# Reading a minibinder's interface with a RelE/ParE toxin

Our starting design is an 82-residue helical minibinder. It rests its third and fourth helices, and the loop between them, against a mostly helical face of its target, a type II toxin-antitoxin system RelE/ParE family toxin from Coriobacteriales. All structures and binding effects here are computed, and none has been tested experimentally.

Target: MDKLYATKKLEEICTDEKKCRRMRPDIAKGIKLRHNALETAYDLDDLTSLDLGGRWHQLHGNRKNQWAGKLTKNYRIIVEPINGSIKVTEIEKTTDKASAIKVISIEDYH

Starting binder: MTEEERFREVEARIREFAGSLGSPDNREFMRRALREAGRQATVPEKVAVLIAALLEVAERSNWEEAARAFRLMRQLGEVVRQ

This is the structural model for those sequences.
Amino acid sequence: MDKLYATKKLEEICTDEKKCRRMRPDIAKGIKLRHNALETAYDLDDLTSLDLGGRWHQLHGNRKNQWAGKLTKNYRIIVEPINGSIKVTEIEKTTDKASAIKVISIEDYH
Amino acid sequence: MTEEERFREVEARIREFAGSLGSPDNREFMRRALREAGRQATVPEKVAVLIAALLEVAERSNWEEAARAFRLMRQLGEVVRQ
């Protein structure tokens, strides 16, 4: 899936291995795994089947548009679908990625 | 293509991936997983063995190797869905 980030800091942590390990060594392994699953998945439904270790689940109430994936026992990465149009080009007809997501936050689910 | 033929194509990519891993321990782990998959009677059982192995390698490798492992896991999942 194509990804946008709510902040520059989130983008750095989620896309740069060296910065991730320096800035958030406590969750870096989880970020690596969820990053690769998000890169590989076609959409959120596909993500939940592909990345069983992420235990992806939809949030409730006023957050029902958001999904949480596991980083550690206590930390989660929060994303929401953008409904996506970002990478649909005629040249890339061999890829069926129709969805994009926004990475919203990293949260402590203590 | 048959399920077996689709599996053999993905299996060949997994063998190439295994040989390209930087860690000798990860290379040996994947070779053992490929032998274990070879001992399974059915394609779905072979796929399950290799998906579990690829996930473990992804956890123990750098980001580039983990990305390649996830793409192979997806390809294996597609073998049994058709």

The binder's Trp63 nestles among target residues 14 to 17, Cys20, Ile31, Lys32 and His35. The backbone of binder Ala58, Glu59 and Ser61 hydrogen-bonds to target Lys32. Along helix 4, binder Phe70 lies against target Leu33, Asn36 and Ala37, while binder Arg74 meets target Thr40 and Tyr42 and pairs with target Asp46.

From here on, residues belong to the binder unless marked as the target's. Each step is made on, and compared with, the best design so far.

## Step 1: p.Ala67Gly

Problem: What would you expect from p.Ala67Gly in helix 4?

Solution: Expect much stronger binding, probably. Alanine only grazes target Asn36. Glycine grazes target Asn36 and Thr40, and Trp63 gains a backbone hydrogen bond to that asparagine. Glycine usually costs helix stability, but removing the methyl group may let this helix settle closer. We keep it.

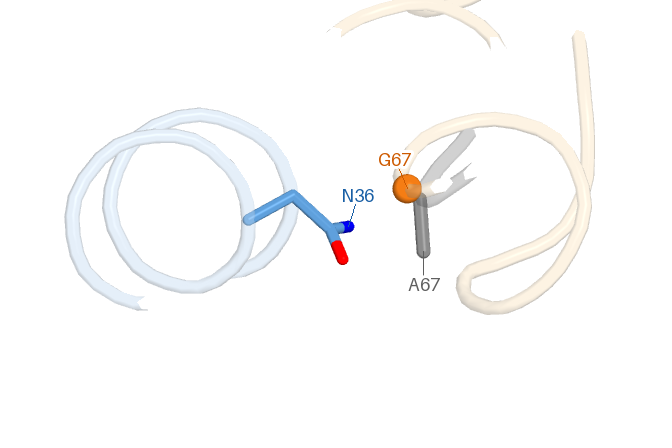
Position 67 in p.Ala67Gly beside target Asn36, with the old side chain in gray, the new residue in orange and the target in blue. In every panel, a dashed line is a polar contact in that particular model; the discussion ignores those that don't recur across predictions.

## Step 2: p.Ser61Thr

Problem: Does p.Ser61Thr, in the loop, make the binder stickier?

Solution: No, it is predicted to be about equally sticky. Both residues bond to target Lys32 through the backbone, which needs no extra methyl group. Gly67 gains a backbone hydrogen bond to target Asn36 without evident benefit. Serine stays.

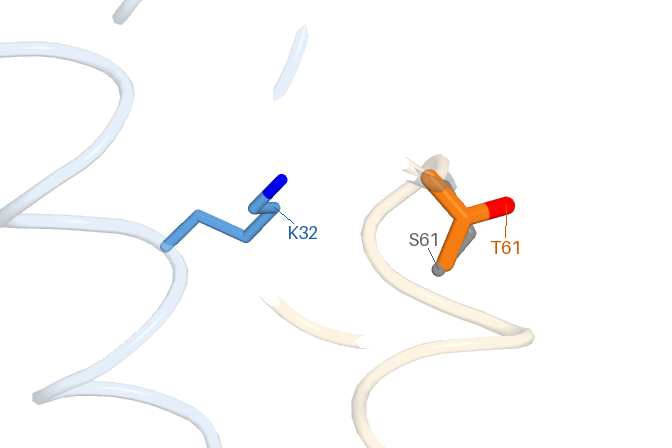
The p.Ser61Thr substitution beside target Lys32.

## Step 3: p.Ala58Gly, p.Glu59Asp, p.Arg74Ser

Problem: How does predicted affinity respond to shortening these three side chains?

Solution: It falls sharply, and no reliable pose emerges. Beforehand, Ala58 and Glu59 in helix 3 hold target Lys32, and Arg74 bonds to the backbone of target Thr40. Glycine and aspartate may loosen the helix, and serine lacks arginine's reach, but we cannot separate these effects. We discard the set.

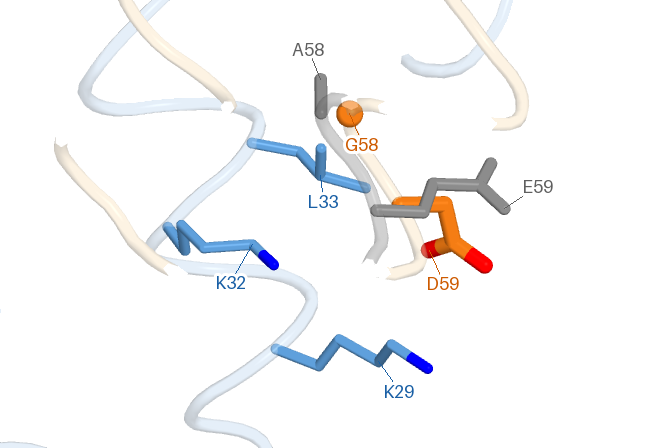
The p.Glu59Asp and p.Ala58Gly substitutions near target Lys29, Lys32 and Leu33.

## Step 4: p.Ala58Glu, p.Ser61Asn, p.Asn62Ala, p.Arg71Tyr

Problem: What would you expect from these substitutions in the loop and its flanking helices?

Solution: Expect much weaker binding, likely. Ala58 and Ser61 bond to target Lys32, Asn62 brushes target Glu17 and Lys32, and Arg71 brushes target Thr40. The variant cannot be placed with confidence, so a disturbed turn around the target's lysine is only a guess. None is retained.

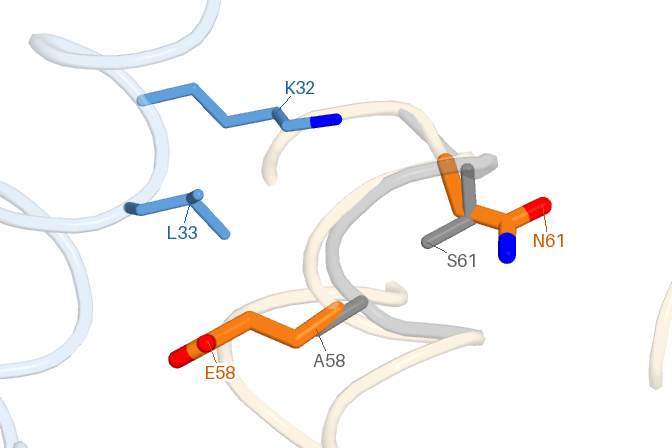
The p.Ala58Glu and p.Ser61Asn substitutions, overlaid on the earlier pose, near target Lys32 and Leu33.

## Step 5: p.Glu59Asp, p.Phe70Met, p.Met73Asn, p.Glu78Asp

Problem: Does this set in helices 3 and 4 make the binder stickier?

Solution: No, it is predicted to be far less sticky, and its placement is uncertain. Phe70 spans target Leu33, Asn36, Ala37, Thr40, Leu50 and Asp51, a surface that flexible methionine may fill poorly. Asparagine and aspartate are also weak helix formers, so any of the four could contribute. We drop them.

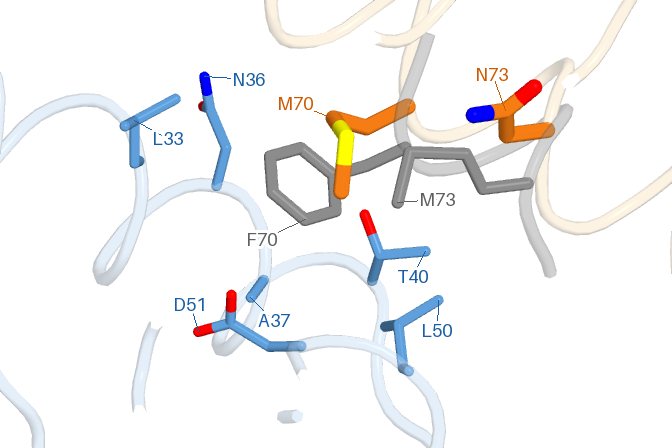
The p.Phe70Met and p.Met73Asn substitutions near target Leu33, Asn36 and Leu50.

## Step 6: p.Ile51Arg

Problem: How does predicted affinity change with p.Ile51Arg in helix 3?

Solution: It holds steady. Isoleucine makes no lasting target contact, whereas the longer arginine hydrogen-bonds to the backbone of target Ser49. Gly67 also bonds to target Asn36. Exposed hydrogen bonds compete with water, which may explain the lack of gain. Isoleucine stays.

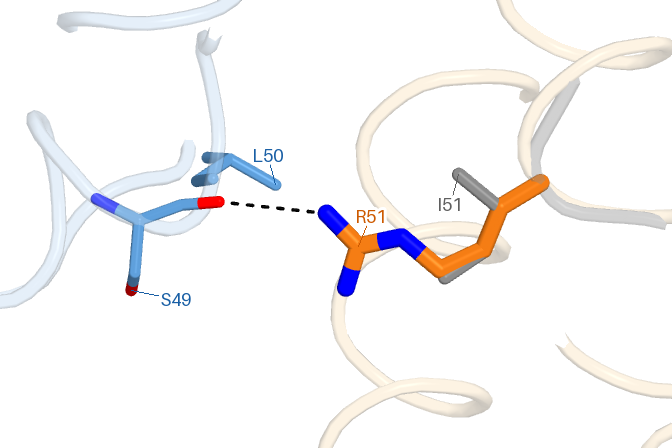
The p.Ile51Arg substitution beside target Ser49 and Leu50.

## Step 7: p.Phe70Ile

Problem: What would you expect if p.Phe70Ile removed the ring from this helix 4 position?

Solution: Expect weaker binding, likely. Isoleucine still meets target Asn36, Thr40 and Leu50 but loses target Leu33, Ala37 and Asp51. New contacts from Arg71 to target Thr40 and from Arg74 to target Asp46 apparently do not repay the lost coverage. We keep phenylalanine.

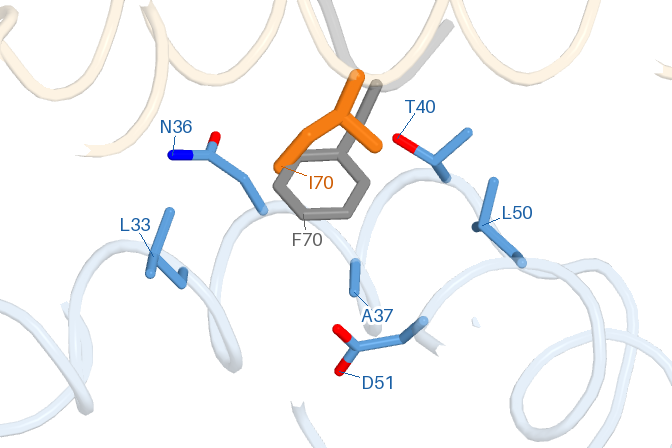
The p.Phe70Ile substitution among target Leu33, Asn36, Ala37, Thr40, Leu50 and Asp51.

## Step 8: p.Ile51Arg, p.Ser61Thr, p.Gly77Leu

Problem: Do two familiar substitutions plus p.Gly77Leu in helix 4 make the binder stickier?

Solution: Yes, it is predicted to be stickier. Leu77 lies against target Ser49 and Leu50, where glycine has no lasting contact, and Arg51 bonds to the backbone of both. Thr61 preserves the bond to target Lys32, and Gly67 gains one to target Asn36. Since the familiar substitutions are each neutral alone, leucine's nonpolar bulk plausibly helps, perhaps in cooperation with them. All three carry forward.

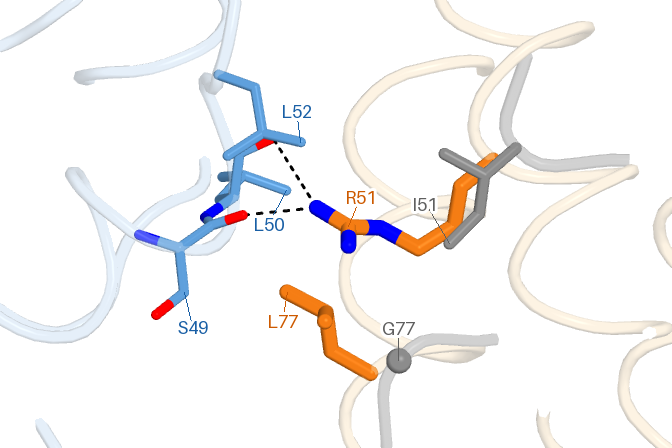
The p.Ile51Arg and p.Gly77Leu substitutions near target Ser49, Leu50 and Leu52.

## Step 9: p.Arg51Ile, p.Phe70Tyr, p.Leu77Glu, p.Glu78Ile

Problem: What happens to predicted affinity with these four together?

Solution: It falls steeply. Ile51 gives up the bonds to target Ser49 and Leu50, and Ile78 loses one to target Tyr42. Glu77 brings negative charge close to target Asp46, probably repelling it. Tyr70 bonds to target Asp51 but leaves target Leu33. No single cause is isolated, and we reject the set.

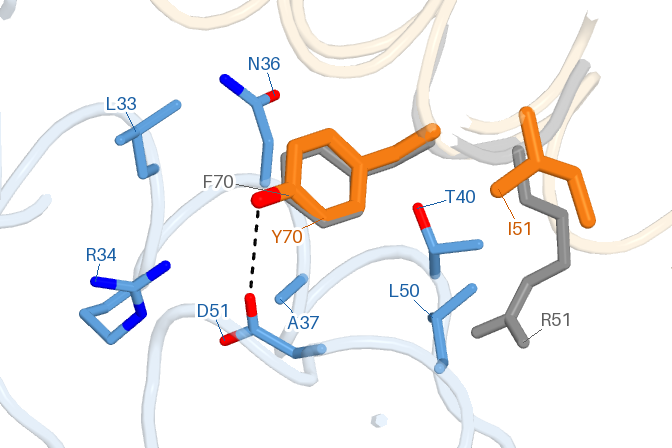
The p.Phe70Tyr and p.Arg51Ile substitutions near target Leu33, Leu50 and Asp51.

## Step 10: p.Ala37Ser

Problem: What would you expect from p.Ala37Ser in the binder's helix 2?

Solution: Expect roughly unchanged binding. Neither residue steadily touches the target, so the added hydroxyl has no obvious partner there. Alanine remains.

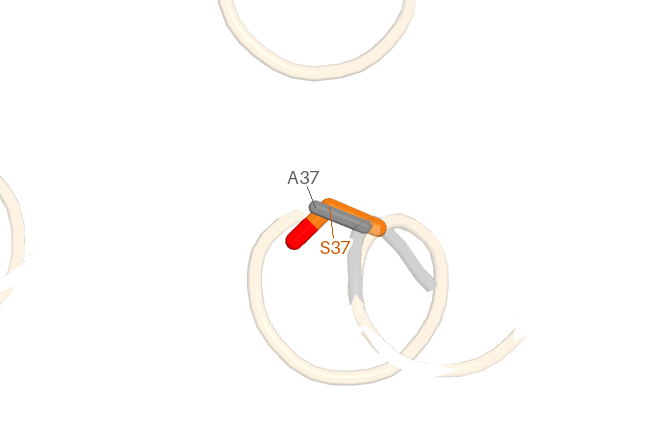
The p.Ala37Ser substitution, with no target residue close enough to draw.

## Step 11: p.Phe70Ile

Problem: With Arg51, Thr61 and Leu77 in place, does p.Phe70Ile make the binder stickier?

Solution: No, it is modelled as about equally sticky. Isoleucine again loses target Ala37 and Asp51 but now retains target Leu33. Arg74 gains contact with target Leu50, while Gly67 loses its bond to target Asn36. The broader interface may depend less on the ring than in step 7. Phenylalanine stays.

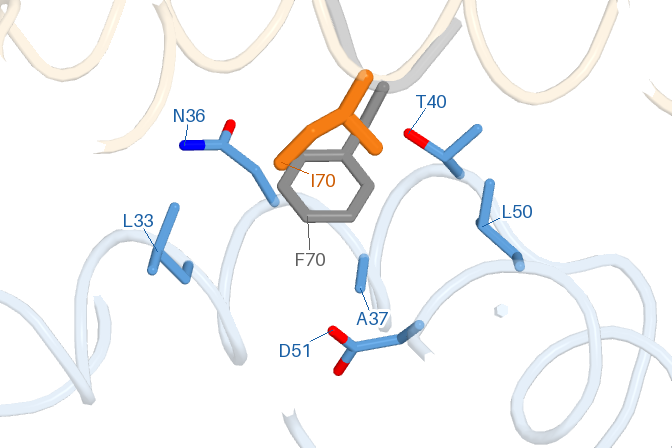
The p.Phe70Ile substitution near target Leu33, Asn36, Thr40 and Leu50.

## Step 12: p.Glu3Lys, p.Arg51Ile, p.Phe70Tyr, p.Arg74Phe

Problem: How does this combination change predicted affinity?

Solution: It falls. Removing the arginines removes hydrogen bonds to the target backbone at Thr40, Ser49 and Leu50, which nonpolar side chains cannot replace. Tyr70 bonds to target Asp51 but leaves target Thr40 and Leu50, and Glu78 approaches the like-charged target Asp46. Position 3, in helix 1, stays off the interface. Responsibility may be shared, and we keep none.

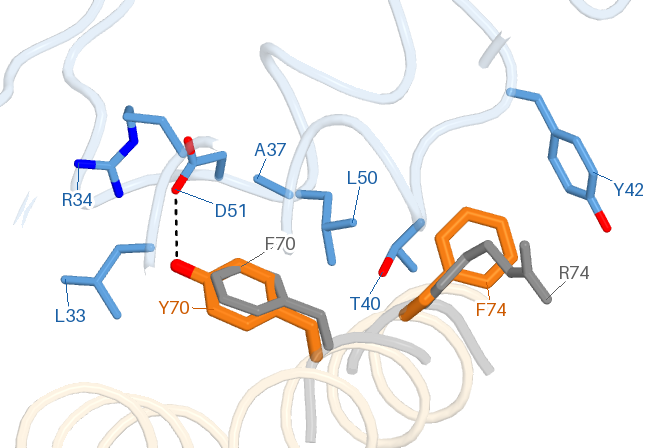
The p.Phe70Tyr and p.Arg74Phe substitutions near target Thr40, Tyr42, Leu50 and Asp51.

## Step 13: p.Leu77Pro

Problem: What would you expect from p.Leu77Pro?

Solution: Expect weaker binding, probably. Leucine's packing against target Ser49 and Leu50 disappears. Proline also lacks the amide hydrogen that helices use, so distortion of helix 4 may add to the cost. Leucine stays.

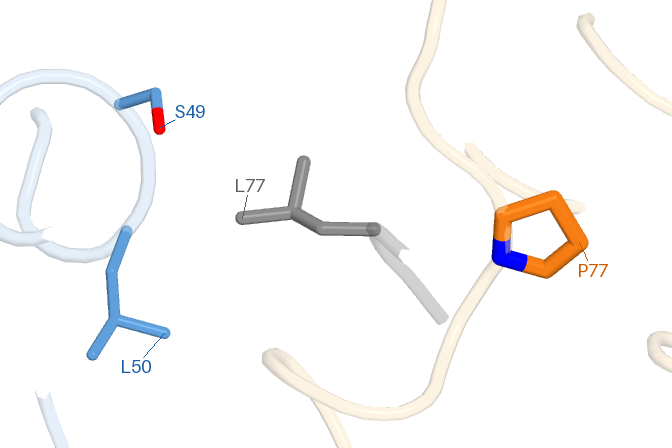
The p.Leu77Pro substitution beside target Ser49 and Leu50.

## Step 14: p.Thr61Ala, p.Trp63Phe, p.Ala66Ser, p.Met73Glu

Problem: Do these loop and helix 4 substitutions make the binder stickier?

Solution: No, the prediction is less sticky. Phe63 touches target Glu17, Arg21 and Lys32 but vacates much of tryptophan's pocket. Ser66 gains a hydrogen bond to target Asn36 as Gly67 loses one, Glu73 leans on target Leu50, and Glu59 pairs with target Lys29. The smaller ring is a reasonable suspect, though it is not tested alone. We set all four aside.

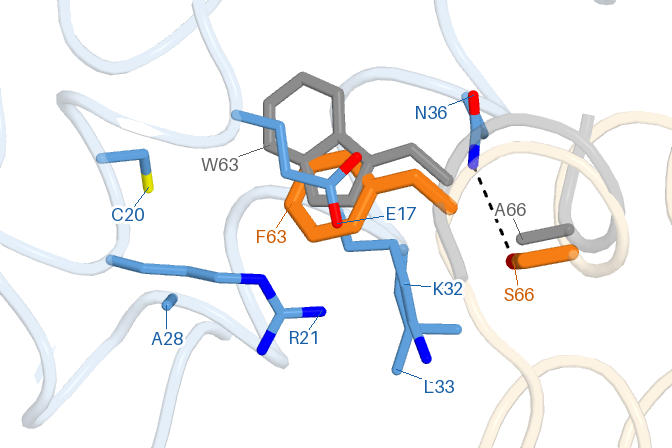
The p.Trp63Phe and p.Ala66Ser substitutions near target Glu17, Arg21, Lys32 and Asn36.

## Step 15: p.Ile14Thr, p.Glu28Arg, p.Phe29Ala, p.Glu78Gln

Problem: Where does predicted affinity go with these substitutions in helices 1, 2 and 4?

Solution: It rises. Positions 14, 28 and 29 have no lasting target contact before or after. Position 78 trades a hydrogen bond with target Tyr42 for a light touch on target Asp46, where shedding negative charge may help. Arg74 now lies against that aspartate, Trp63 gains a backbone bond to target Glu17, and Phe70 leaves target Asp51. The contacts do not reveal which substitution matters. All four carry forward.

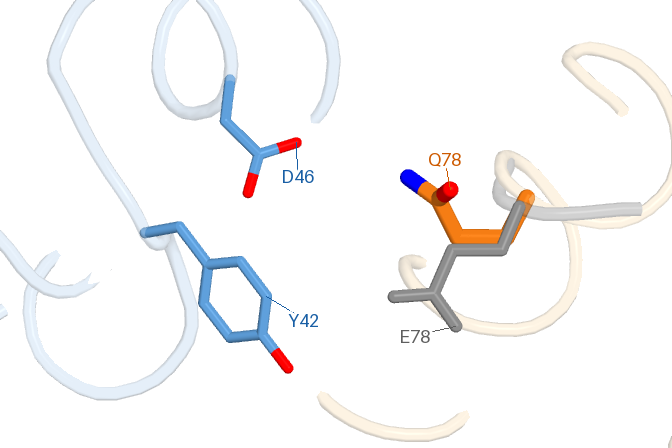
The p.Glu78Gln substitution beside target Tyr42 and Asp46.

## Step 16: p.Arg60Lys, p.Arg71Gln, p.Met73Leu, p.Leu77Met

Problem: What would you expect from these exchanges in helices 3 and 4?

Solution: Expect weaker binding, likely. Positions 60, 71 and 73 still only skim the target, and Met77 touches target Leu50 as well as Ser49, so the local contacts explain little. Elsewhere, Arg51, Trp63 and Arg81 lose hydrogen bonds to target Leu50, Glu17 and Ser49 respectively, suggesting a shift in seating. We adopt none.

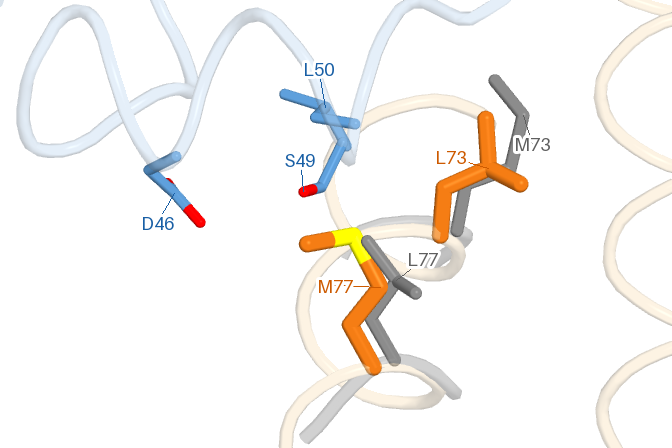
The p.Leu77Met and p.Met73Leu substitutions near target Asp46, Ser49 and Leu50.

## Step 17: p.Ala66Val

Problem: Does p.Ala66Val in helix 4 make the binder stickier?

Solution: No, it is predicted to be less sticky. Valine keeps alanine's contact with target Lys32 and adds target Asn36, but Trp63 loses its packing against target His35 and its backbone bonds to target Glu17 and Asn36. The branched side chain may wedge the surfaces apart. Alanine stays.

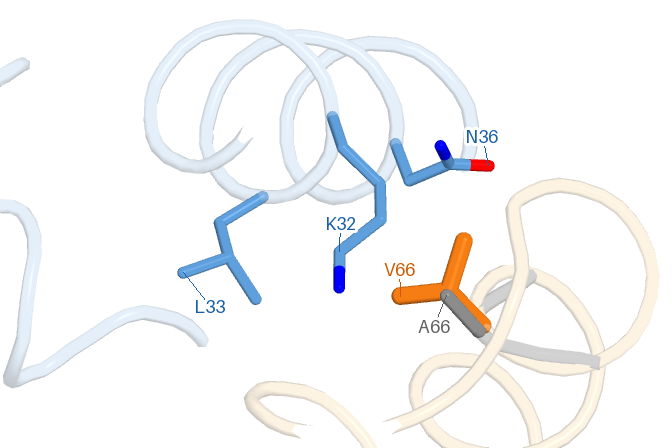
The p.Ala66Val substitution beside target Lys32, Leu33 and Asn36.

## Step 18: p.Gly67Ala, p.Phe70Trp, p.Leu77Tyr

Problem: How does predicted affinity respond to enlarging these three helix 4 residues?

Solution: It drops sharply, leaving no trustworthy pose. Gly67 and Phe70 already sit against target Asn36, and Leu77 against target Ser49, so crowding is plausible. Step 1 argues against alanine, but the larger rings' share is unknown. We discard the set.

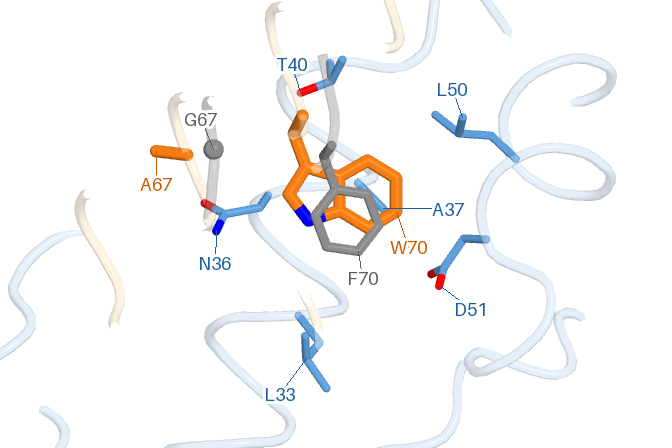
The p.Phe70Trp and p.Gly67Ala substitutions near target Leu33, Asn36, Thr40 and Leu50.

## Step 19: p.Gly67Lys

Problem: What would you expect if p.Gly67Lys added a positive charge here?

Solution: Expect weaker binding, probably. Lysine forms a salt bridge with target Glu39, but the backbone bonds from positions 63 and 67 to target Asn36 both vanish. Close approach seems worth more than this charge pair. Glycine stays.

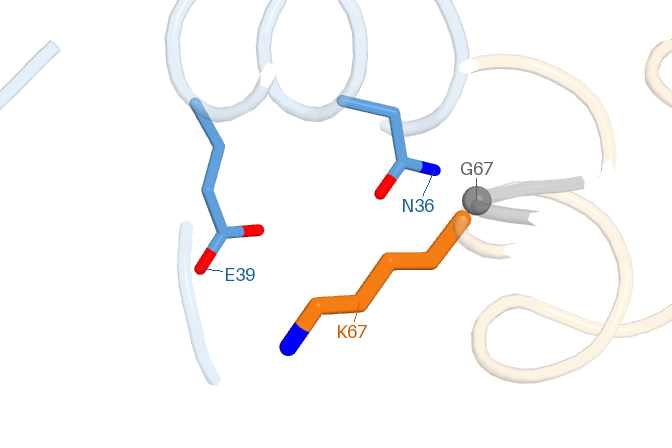
The p.Gly67Lys substitution beside target Asn36 and Glu39.

## What does this target want from a binder?

The best design overall comes from step 15, with a confidently modelled interface and much stronger predicted binding than the start. It carries p.Ile14Thr, p.Glu28Arg, p.Phe29Ala, p.Ile51Arg, p.Ser61Thr, p.Ala67Gly, p.Gly77Leu and p.Glu78Gln.

Final binder: MTEEERFREVEARTREFAGSLGSPDNRRAMRRALREAGRQATVPEKVAVLRAALLEVAERTNWEEAGRAFRLMRQLLQVVRQ

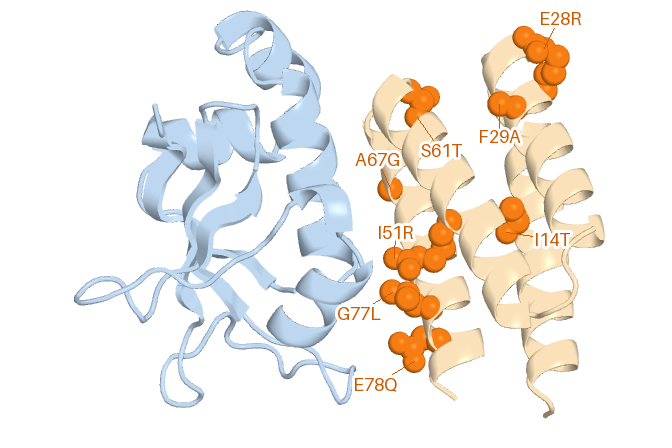
The final complex, with the target pale blue, the binder pale orange and side chains that differ from the start as orange spheres.

The predictions favor large anchors with very small residues between them. Trp63 fills the pocket beside target Ile31 and His35, while the backbone at 58, 59 and 61 holds target Lys32. Alanine at 66 and glycine at 67 appear to let helix 4 lie close to target Asn36. Position 70 suits a hydrophobic side chain spanning target Leu33 and Leu50: phenylalanine is the safer choice, although isoleucine matches it in one background.

Farther along, the favored combination has Arg51 bonding to the backbone of target Ser49 and Leu50, with nonpolar Leu77 alongside. Arg74 and Arg81 form salt bridges with target Asp46, and position 78 is neutral.

The predictions argue against added bulk at 66 or 67 and proline at 77. More tentatively, because the evidence comes from combined substitutions, they discourage shrinking Trp63, replacing Arg74 or placing acidic side chains near target Asp46.